# An antibody against a strand and helix of a FlbD family protein

A phenylalanine set in a glutamate-rich strand is the landmark of this site, with a largely hydrophobic helix face alongside. The target is a bacterial flagellar FlbD family protein, and the binder is an antibody Fv.

Target sequence: MIKVTRLNGEGFYVNSDLIEFIEETPDTVLSLTTSKKIVVKEDVAEIIRRIIDFRRLIAQGPRREGGESGQEAEAGDLADH

Starting design: VH: QVQLVQSGAEVKKPGSSVKVSCKASGGSFSSMGFSWVRQAPGQGLEWMGWIILALGKTNYAQKFQGRVIITADESSNTAYMELNSLKSEDTAVYYCAKLRLTISVRYLGNVHYVIDIWGQGTMVTVSS VL: DIVLTQTPLSLPVSLGDQASISCRSSQSLVASNGDTSLHWYLQKPGQSPKLLIYKVSNRASGVPDRFSGSGSGTDFTLKISRVEAEDLGVYFCSQSVEGYPATFGAGTKLELK

Folding the sequences together gives this model.
């Protein structure tokens, strides 16, 4: 789930697995696999970042034990094969 | 509303390089994509490549591969096109244009676009 | 590369005429998202191109409704119902199909008789 904001300022959560396309018209539009479209305030780069961050969080699995620090990746390696 | 302002006309010698700038205003630069398109005098339009900032990706037309470098600087909201090893046939007006994007979430490398808002063009003349 | 063939290359008209410009592609312009990526631009003398029609039939912002686009498969048409003086210039069709370099037709010059 990622948090997004409608143009009127209302926040809500969307299942990023249901987002098929991100469109620029000039607003940011999320096209869902259900054929529904959601207009959001966040720009395209921010939506992509939130999707990537959520995918990273899920890939880590349960809370890690110990004091091991996480690794941070530099921006600019956003695409996935 | 997005506006694109390009750098001024240039006169270059064969074998040299040119770097044309395209400053964007009125929008979120980090979410933009840009194409570069050129037009030789009295000729049609020729696509050179694009950059998509939200994905950190570039794509070049095969004809220009190895000679063109498309970059962007977020601190100045400016996109650039550099064309190296200039020849007289590179004499043209060079346009930057903002893309209207549709990005596949499942395959973030799959980008659909429309070339939307154009800059005013930059005349580059290559002569001996 | 995808080749776009425009006809005619020159279209002389009188003001008030209907004008019709054809664009044929060497292959289907349907992208993986289901859109047909065929667009129309007008370039007036001394100006940069301006988007008129995107994805076959959608008018860009500020484009008068006397402009309409249609077509399917590989055959596409731009129509101007009543030509005005401000419509004179060179019209280009263009494609931006995902996975292919963008290409443009050679242009159609709309000019007074």
């Amino acid at each position: 789930m990622i948090k997004v904001t409608r143009l009127n300022g209302e926040g809500f959560y969307v299942n990023s697995d249901l987002i098929e396309f991100i469109e620029e018209t000039p607003d940011t539009v999320l096209s869902l696999t259900t054929s529904k479209k959601i207009v959001v305030k966040e720009d395209v780069a921010e939506i992509i970042r939130r999707i990537i961050d959520f995918r990273r969080l899920i890939a880590q699995g349960p809370r890690r034990e110990g004091g091991e620090s996480g690794q941070e990746a530099e921006a600019g390696d956003l695409a996935d094969h | 509303q997005v506006q694109l302002v390009q750098s001024g006309a240039e006169v270059k010698k064969p074998g040299s390089s040119v770097k044309v700038s395209c400053k964007a205003s009125g929008g979120s630069f980090s979410s933009m994509g840009f194409s570069w398109v050129r037009q030789a005098p009295g000729q049609g339009l020729e696509w050179m490549g694009w950059i998509i900032l939200a994905l950190g990706k570039t794509n070049y037309a095969q004809k220009f591969q190895g000679r063109v470098i498309i970059t962007a600087d977020e601190s100045s909201n400016t996109a650039y096109m550099e064309l190296n090893s200039l020849k007289s046939e590179d004499t043209a007006v060079y346009y930057c244009a903002k893309l209207r994007l549709t990005i596949s979430v499942r395959y973030l490398g799959n980008v659909h676009y429309v070339i939307d808002i154009w800059g005013q063009g930059t005349m580059v003349t290559v002569s001996s | 590369d995808i080749v776009l063939t425009q006809t005619p290359l020159s279209l002389p008209v009188s003001l008030g005429d209907q004008a019709s410009i054809s664009c044929r592609s060497s292959q289907s312009l349907v992208a993986s998202n289901g859109d047909t990526s065929l667009h129309w631009y007008l370039q007036k003398p001394g100006q940069s191109p301006k988007l008129l029609i995107y994805k076959v039939s959608n008018r860009a912002s500020g484009v008068p409704d006397r402009f309409s686009g249609s077509g399917s498969g590989t055959d596409f048409t731009l129509k101007i119902s009543r030509v005005e003086a401000e419509d004179l210039g060179v019209y280009f069709c263009s494609q931006s199909v995902e996975g292919y370099p963008a290409t443009f037709g050679a242009g159609t010059k709309l000019e007074l008789k």

All structures and binding effects here are computed, and would take experiments to confirm. Numbering is sequential along each chain, not by an antibody scheme.

At the start, heavy-chain L101, I103 and V105 in CDR-H3 pair backbone to backbone with target E24, I22 and E20. Heavy-chain T102 and S104 and light-chain N33 surround the landmark, target F21. CDR-H1 meets target D43 and the start of the helix, while CDR-H2 rests on target A45 and I48.

## The paired strand and neighbouring helix

Trial 1 makes the heavy-chain replacements K57→M/S104→Y/L108→W. Of these, K57 has no lasting contact, S104 lies against target F21, and L108 grazes target R55 and L78. Computed binding goes down. The tyrosine stays on target F21 and the tryptophan reaches target I48, so the contacts do not explain the loss.

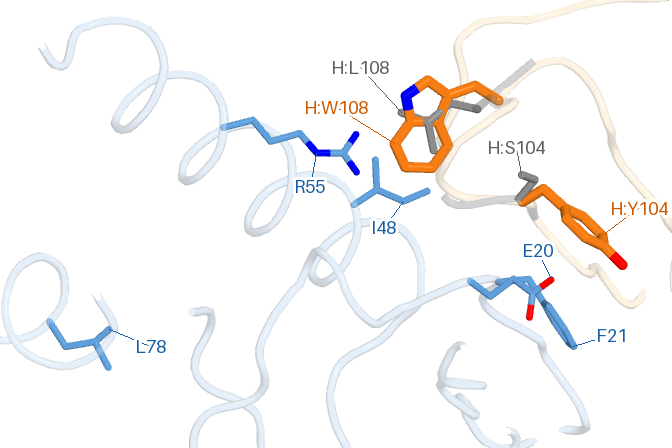
Heavy-chain L108→W/S104→Y near target F21, I48 and R55, with old side chains gray, new ones orange and target residues blue. These views use one predicted model apiece and draw its polar contacts as dashes; some don't hold up in repeat predictions, and the text doesn't count them.

Trial 2 tries heavy-chain L55→Y/I103→R/V105→P. The leucine touches target I48, the other two pair with the strand, and the valine also nestles among target I19 to I22 and I51. Predicted binding is greatly reduced, and the antibody cannot be placed reliably. Proline lacks the amide hydrogen used in strand pairing, which makes it a plausible cause, though either companion could contribute.

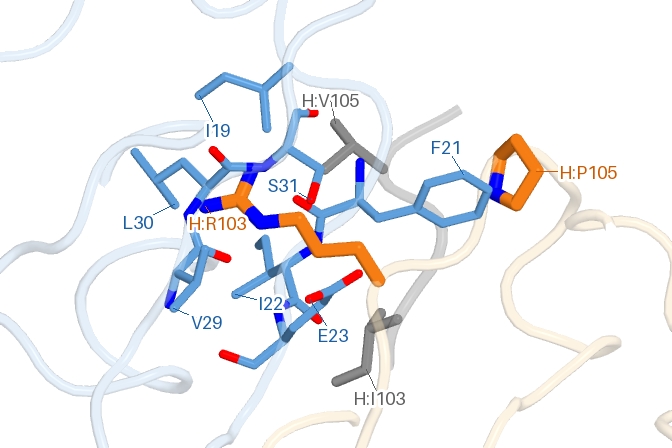
Heavy-chain V105→P/I103→R, laid onto the earlier pose, beside target I19, F21, I22 and E23.

Trial 3 introduces heavy-chain A54→E/L55→R/T102→V, where the first two residues lean on target A45 and I48 and the threonine on target F21 and E23. The variant is predicted to bind worse. The valine keeps the threonine's partners, but neither charged residue settles on the helix. The antibody shifts, gaining a salt bridge from heavy-chain R100 to target E23 and losing the CDR-H1 hydrogen bonds to target D43. This nonpolar patch probably suits charges poorly.

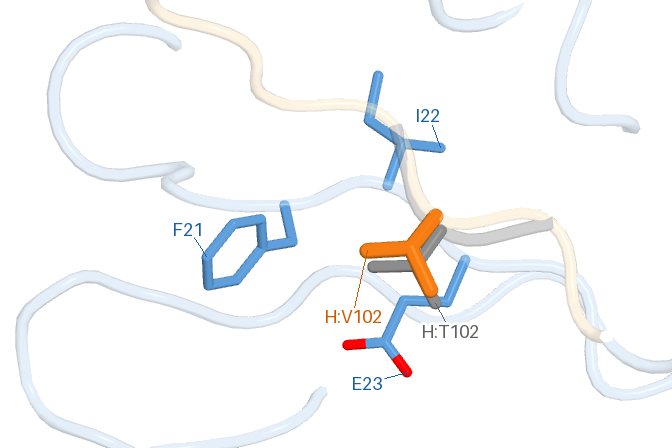
Heavy-chain T102→V with target F21, I22 and E23.

## The start of the helix

Trial 4 combines heavy-chain S31→R/L101→V/L108→F. The serine hydrogen-bonds to target D43 and the backbone of V44 and A45; the first leucine pairs with target E24, and the second brushes target R55 and L78. Computed binding goes down sharply. The valine preserves the pairing and the phenylalanine finds target I48 and I52, but the arginine holds nothing. Losing a small hydroxyl that caps the helix seems the likeliest cost.

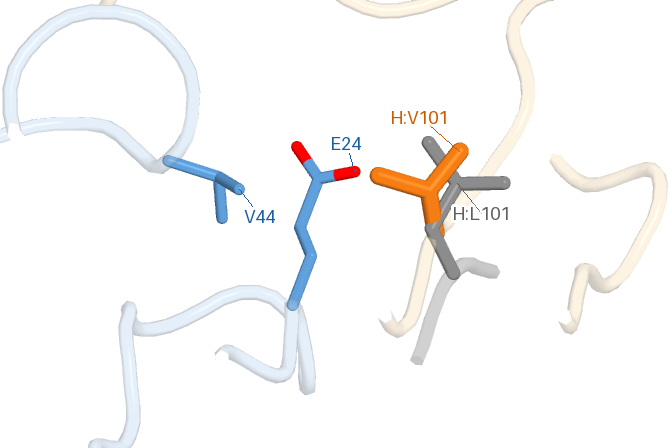
Heavy-chain L101→V beside target E24 and V44.

Trial 5 tests heavy-chain S31→F/L55→I/L101→T, altering the capping serine, the contact with target I48 and the backbone partner of target E24. The set is predicted to be very harmful, and no dependable complex emerges. Phenylalanine cannot supply the serine's hydrogen bonds, which fits the previous trial without isolating the cause.

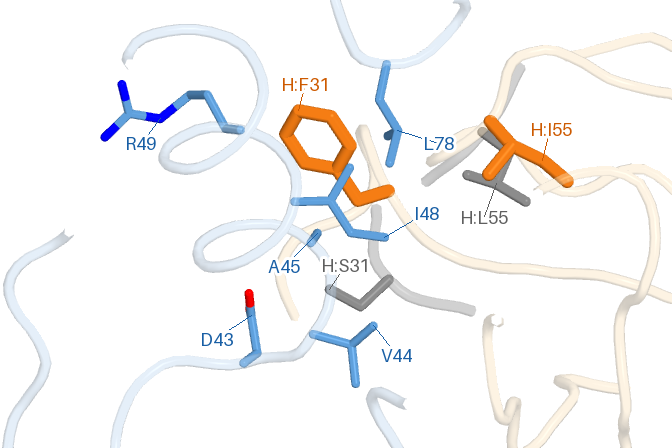
Heavy-chain S31→F/L55→I near target D43, V44, A45 and I48.

Trial 6 makes heavy-chain S28→T/I103→L. This serine also hydrogen-bonds to target D43, while the isoleucine pairs with target I22. Predicted binding is reduced. The leucine keeps the pairing and adds contact with target V44 and I48, whereas the threonine touches target D43 without bonding to it. The lost hydrogen bond may outweigh the added packing.

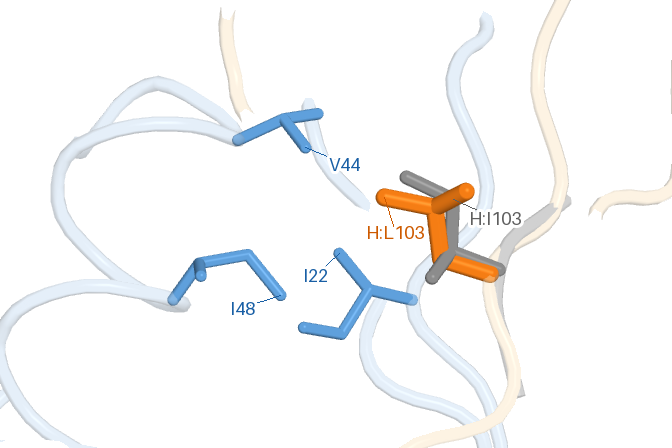
Heavy-chain I103→L among target I22, V44 and I48.

## CDR-H3 and the light-chain flank

Trial 7 brings in heavy-chain S30→T/L108→E at positions that only skim the target, the first at D43 and A45 and the second at R55 and L78. Computed binding goes down. The glutamate finds no partner, and heavy-chain V105 loses its hydrogen bond to target R55, although heavy-chain R106 gains one to the backbone of target D17. A carboxylate is probably a poor neighbour for the helix's hydrophobic face.

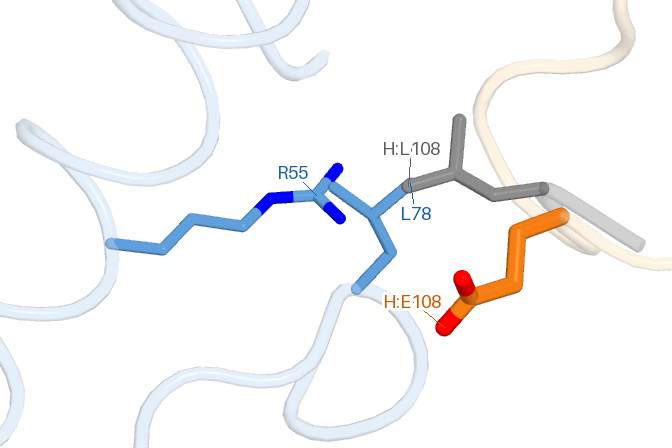
Heavy-chain L108→E with target R55 and L78.

Trial 8, still built on the starting design, makes heavy-chain K98→Y/L99→G/L108→F. The lysine forms a salt bridge with target E24, the adjacent leucine just reaches that glutamate, and the other leucine skims target R55 and L78. Predicted binding is improved, and all three replacements enter the running best. The tyrosine hydrogen-bonds to target E24, the phenylalanine rests on target I52, and light-chain S32 meets target F21, though light-chain D35 now sits near the like charge of target E23. Better coverage of the helix may be the gain, perhaps with glycine letting the loop adjust.

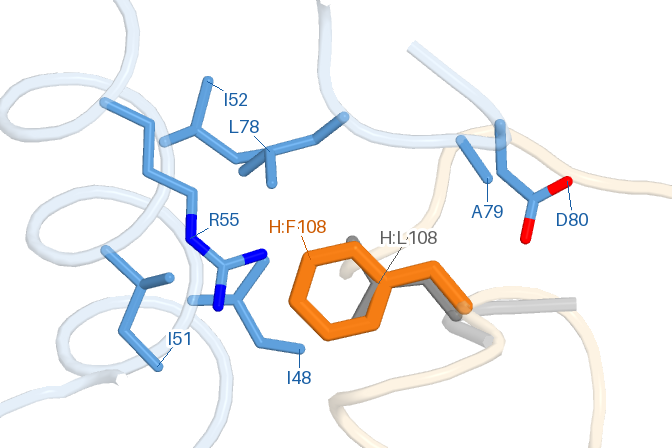
Heavy-chain L108→F near target I48, I51, I52 and R55.

Trial 9 turns to light-chain S32→G/N33→E, both of which lie against target F21. The variant is predicted to bind much worse. Neither new residue holds the target, and heavy-chain S31 also loses its hydrogen bond to target D43. Uncovering the ring while bringing another carboxylate toward an acidic strand is a likely explanation.

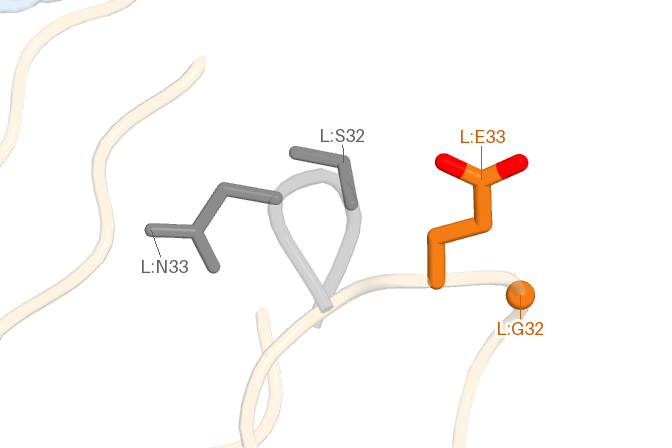
Light-chain S32→G/N33→E, with the old binder laid onto the new pose and no target residue near enough to draw.

Trial 10 tries heavy-chain L101→Y/S104→F/F108→Y, whose present partners are target E24, F21 and I52 respectively. Computed binding goes down. The first tyrosine adds packing on target E24 and V44, and the new phenylalanine stays on target F21, but the second tyrosine leaves target I52. Heavy-chain V105 also loses target I19 and I51, suggesting that the extra bulk unseats the loop.

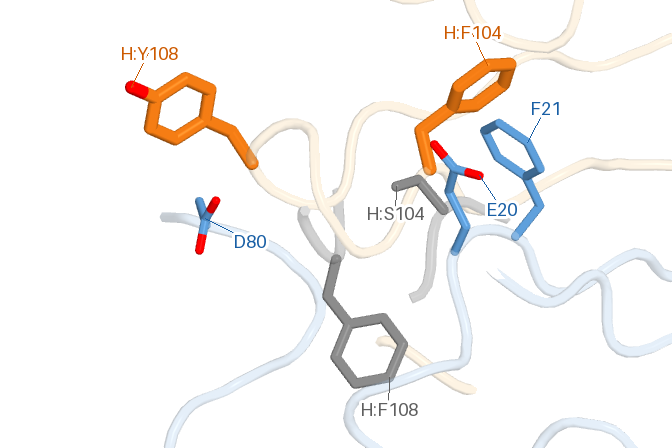
Heavy-chain F108→Y/S104→F near target E20, F21 and D80, with the old binder laid onto the new pose.

## The acidic end of the strand

Trial 11 makes heavy-chain R100→K/L101→E. The arginine lightly touches target E24, to which the leucine's backbone is hydrogen-bonded. The pair is predicted to be harmful. That backbone pairing disappears, and heavy-chain V105 and light-chain S32 come off target F21, despite some new packing elsewhere. Since lysine preserves the positive charge, repulsion between the new glutamate and target E23 and E24 is the more natural suspect.

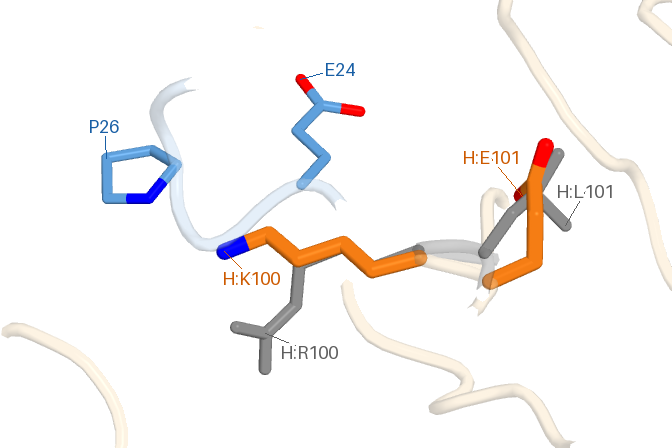
Heavy-chain R100→K/L101→E beside target E24 and P26.

Trial 12 pairs heavy-chain R100→D/F108→L, changing the arginine near target E24 and the ring on target I52. Predicted binding is strongly reduced. The leucine still reaches target I52 and the aspartate meets target T25, but heavy-chain L101 loses a hydrogen bond to target E24, and light-chain S32 leaves target F21. Charge reversal beside the acidic strand probably matters, although the smaller hydrophobic side chain may share the blame.

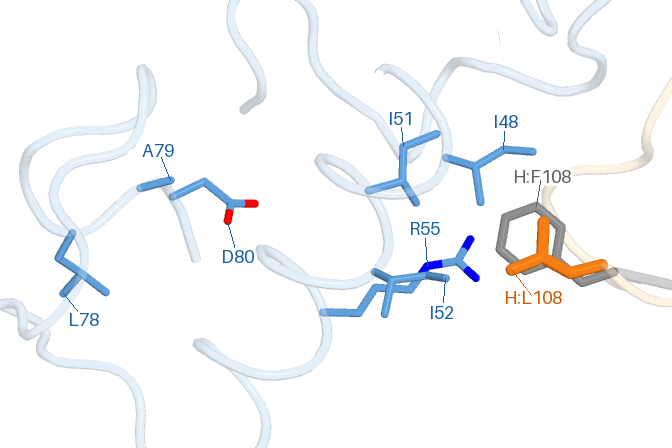
Heavy-chain F108→L near target I48, I51, I52 and R55.

## The hydrophobic face and the base of CDR-H3

Trial 13 introduces heavy-chain I103→V/F108→T, at the backbone partner of target I22 and the contact with target I52. The variant is predicted to bind worse. The valine maintains the pairing and touches target I48, while the threonine makes no stable contact. It is probably too short and polar to stand in for the ring.

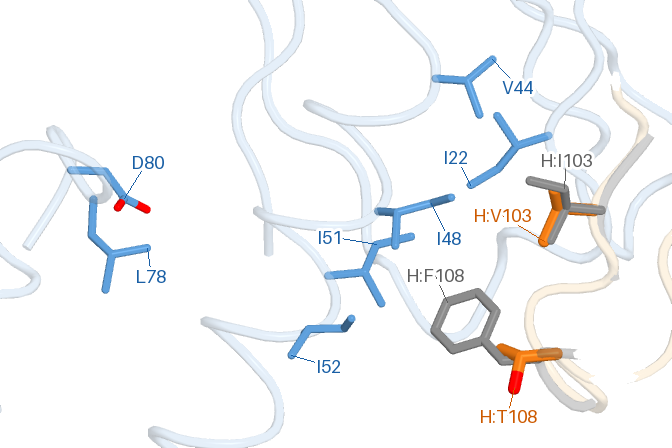
Heavy-chain I103→V/F108→T with target I22, V44, I48 and I52.

Trial 14 combines heavy-chain I103→R with light-chain N33→L. The isoleucine pairs with target I22, and the asparagine sits against target F21. Computed binding goes down steeply, with no trustworthy arrangement left to inspect. Arginine would put a charge near target V44 and I48, a plausible penalty that cannot be separated from the light-chain change.

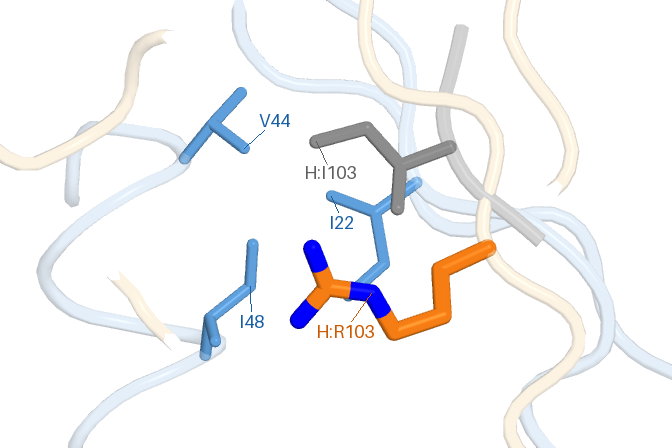
Heavy-chain I103→R near target I22, V44 and I48.

Trial 15 makes heavy-chain Y98→K/Y113→F. The first tyrosine lies against target E24 and hydrogen-bonds to it; the second has no regular contact with the target. Computed binding goes up, and both replacements pass into the running best. Neither new residue holds the target steadily, so direct contacts do not explain the gain. Heavy-chain F108 now covers target I48 as well as I52, which may reflect a change in how the loop is supported.

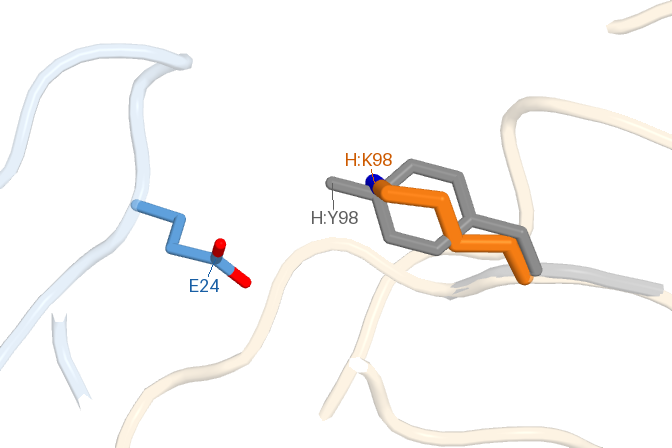
Heavy-chain Y98→K beside target E24.

Trial 16 tests heavy-chain V105→L/F108→N with light-chain S32→R. The valine sits among target I19 to I22 and I51, the phenylalanine on target I48 and I52, and the serine on target F21. The combination is predicted to be very harmful. The arginine stays on target F21 and the leucine still pairs with target E20, but the leucine's packing shrinks to target I19 and I22, and the asparagine leaves the helix. New contacts elsewhere apparently cannot make up for the lost hydrophobic fit.

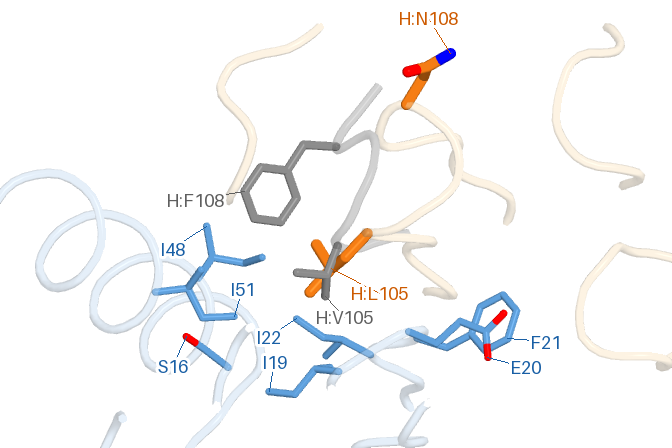
Heavy-chain V105→L/F108→N among target I19, F21, I22, I48 and I51.

Trial 17 makes heavy-chain A54→G/I103→R, changing the contact with target A45 and the backbone partner of target I22. The variant is predicted to bind far worse. The arginine keeps the pairing and lies along target V44 and I48, but the glycine loses the helix, and heavy-chain T102 and V105 slip off target F21. A salt bridge from heavy-chain K98 to target E24 does not compensate. Every variant carrying this arginine fares badly, which suggests a mismatch with its nonpolar surroundings, although it is never tried alone.

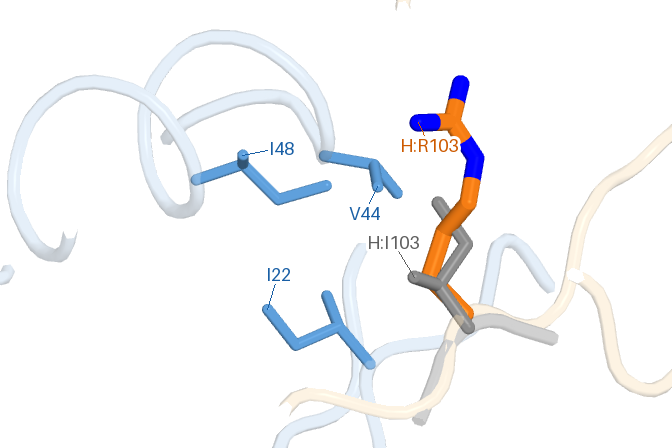
Heavy-chain I103→R with target I22, V44 and I48.

## The whole interface

The overall best is the design from trial 15, which is predicted to bind far better than the start. It carries heavy-chain L99→G/L108→F/Y113→F, with heavy-chain position 98 back at its original lysine. None of these replacements is tested singly, so their shares of the gain are unknown.

Final design: VH: QVQLVQSGAEVKKPGSSVKVSCKASGGSFSSMGFSWVRQAPGQGLEWMGWIILALGKTNYAQKFQGRVIITADESSNTAYMELNSLKSEDTAVYYCAKGRLTISVRYFGNVHFVIDIWGQGTMVTVSS VL: DIVLTQTPLSLPVSLGDQASISCRSSQSLVASNGDTSLHWYLQKPGQSPKLLIYKVSNRASGVPDRFSGSGSGTDFTLKISRVEAEDLGVYFCSQSVEGYPATFGAGTKLELK

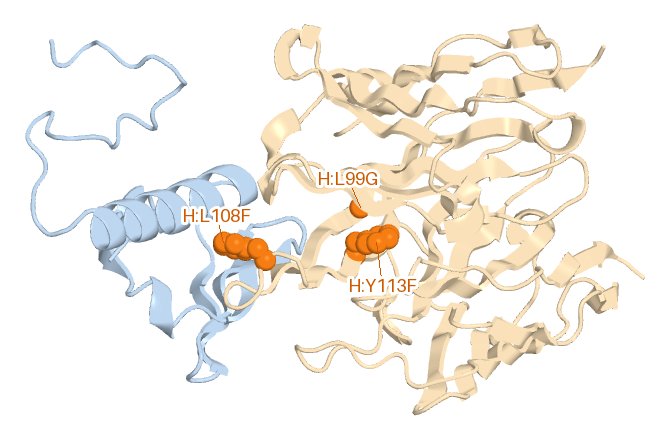
The final complex, with the target pale blue, the binder pale orange and side chains that differ from the start as orange spheres.

The predictions favor a binder that extends the target's strand, with heavy-chain positions 101, 103 and 105 pairing to target E24, I22 and E20. Aliphatic side chains do best there, notably a compact valine at heavy-chain 105. Around target F21, they favor keeping modest polar residues: heavy-chain T102 and S104 and light-chain S32 and N33.

Along the helix, they favor serines at heavy-chain 28 and 31 for hydrogen bonding around target D43, nonpolar heavy-chain A54 and L55 against target A45 and I48, and phenylalanine at heavy-chain 108 over target I48 and I52. As far as combined replacements can show, the things to avoid are new acidic residues near the glutamate-rich strand, charges against the hydrophobic face, proline in the paired segment, and bulk where heavy-chain S31 caps the helix.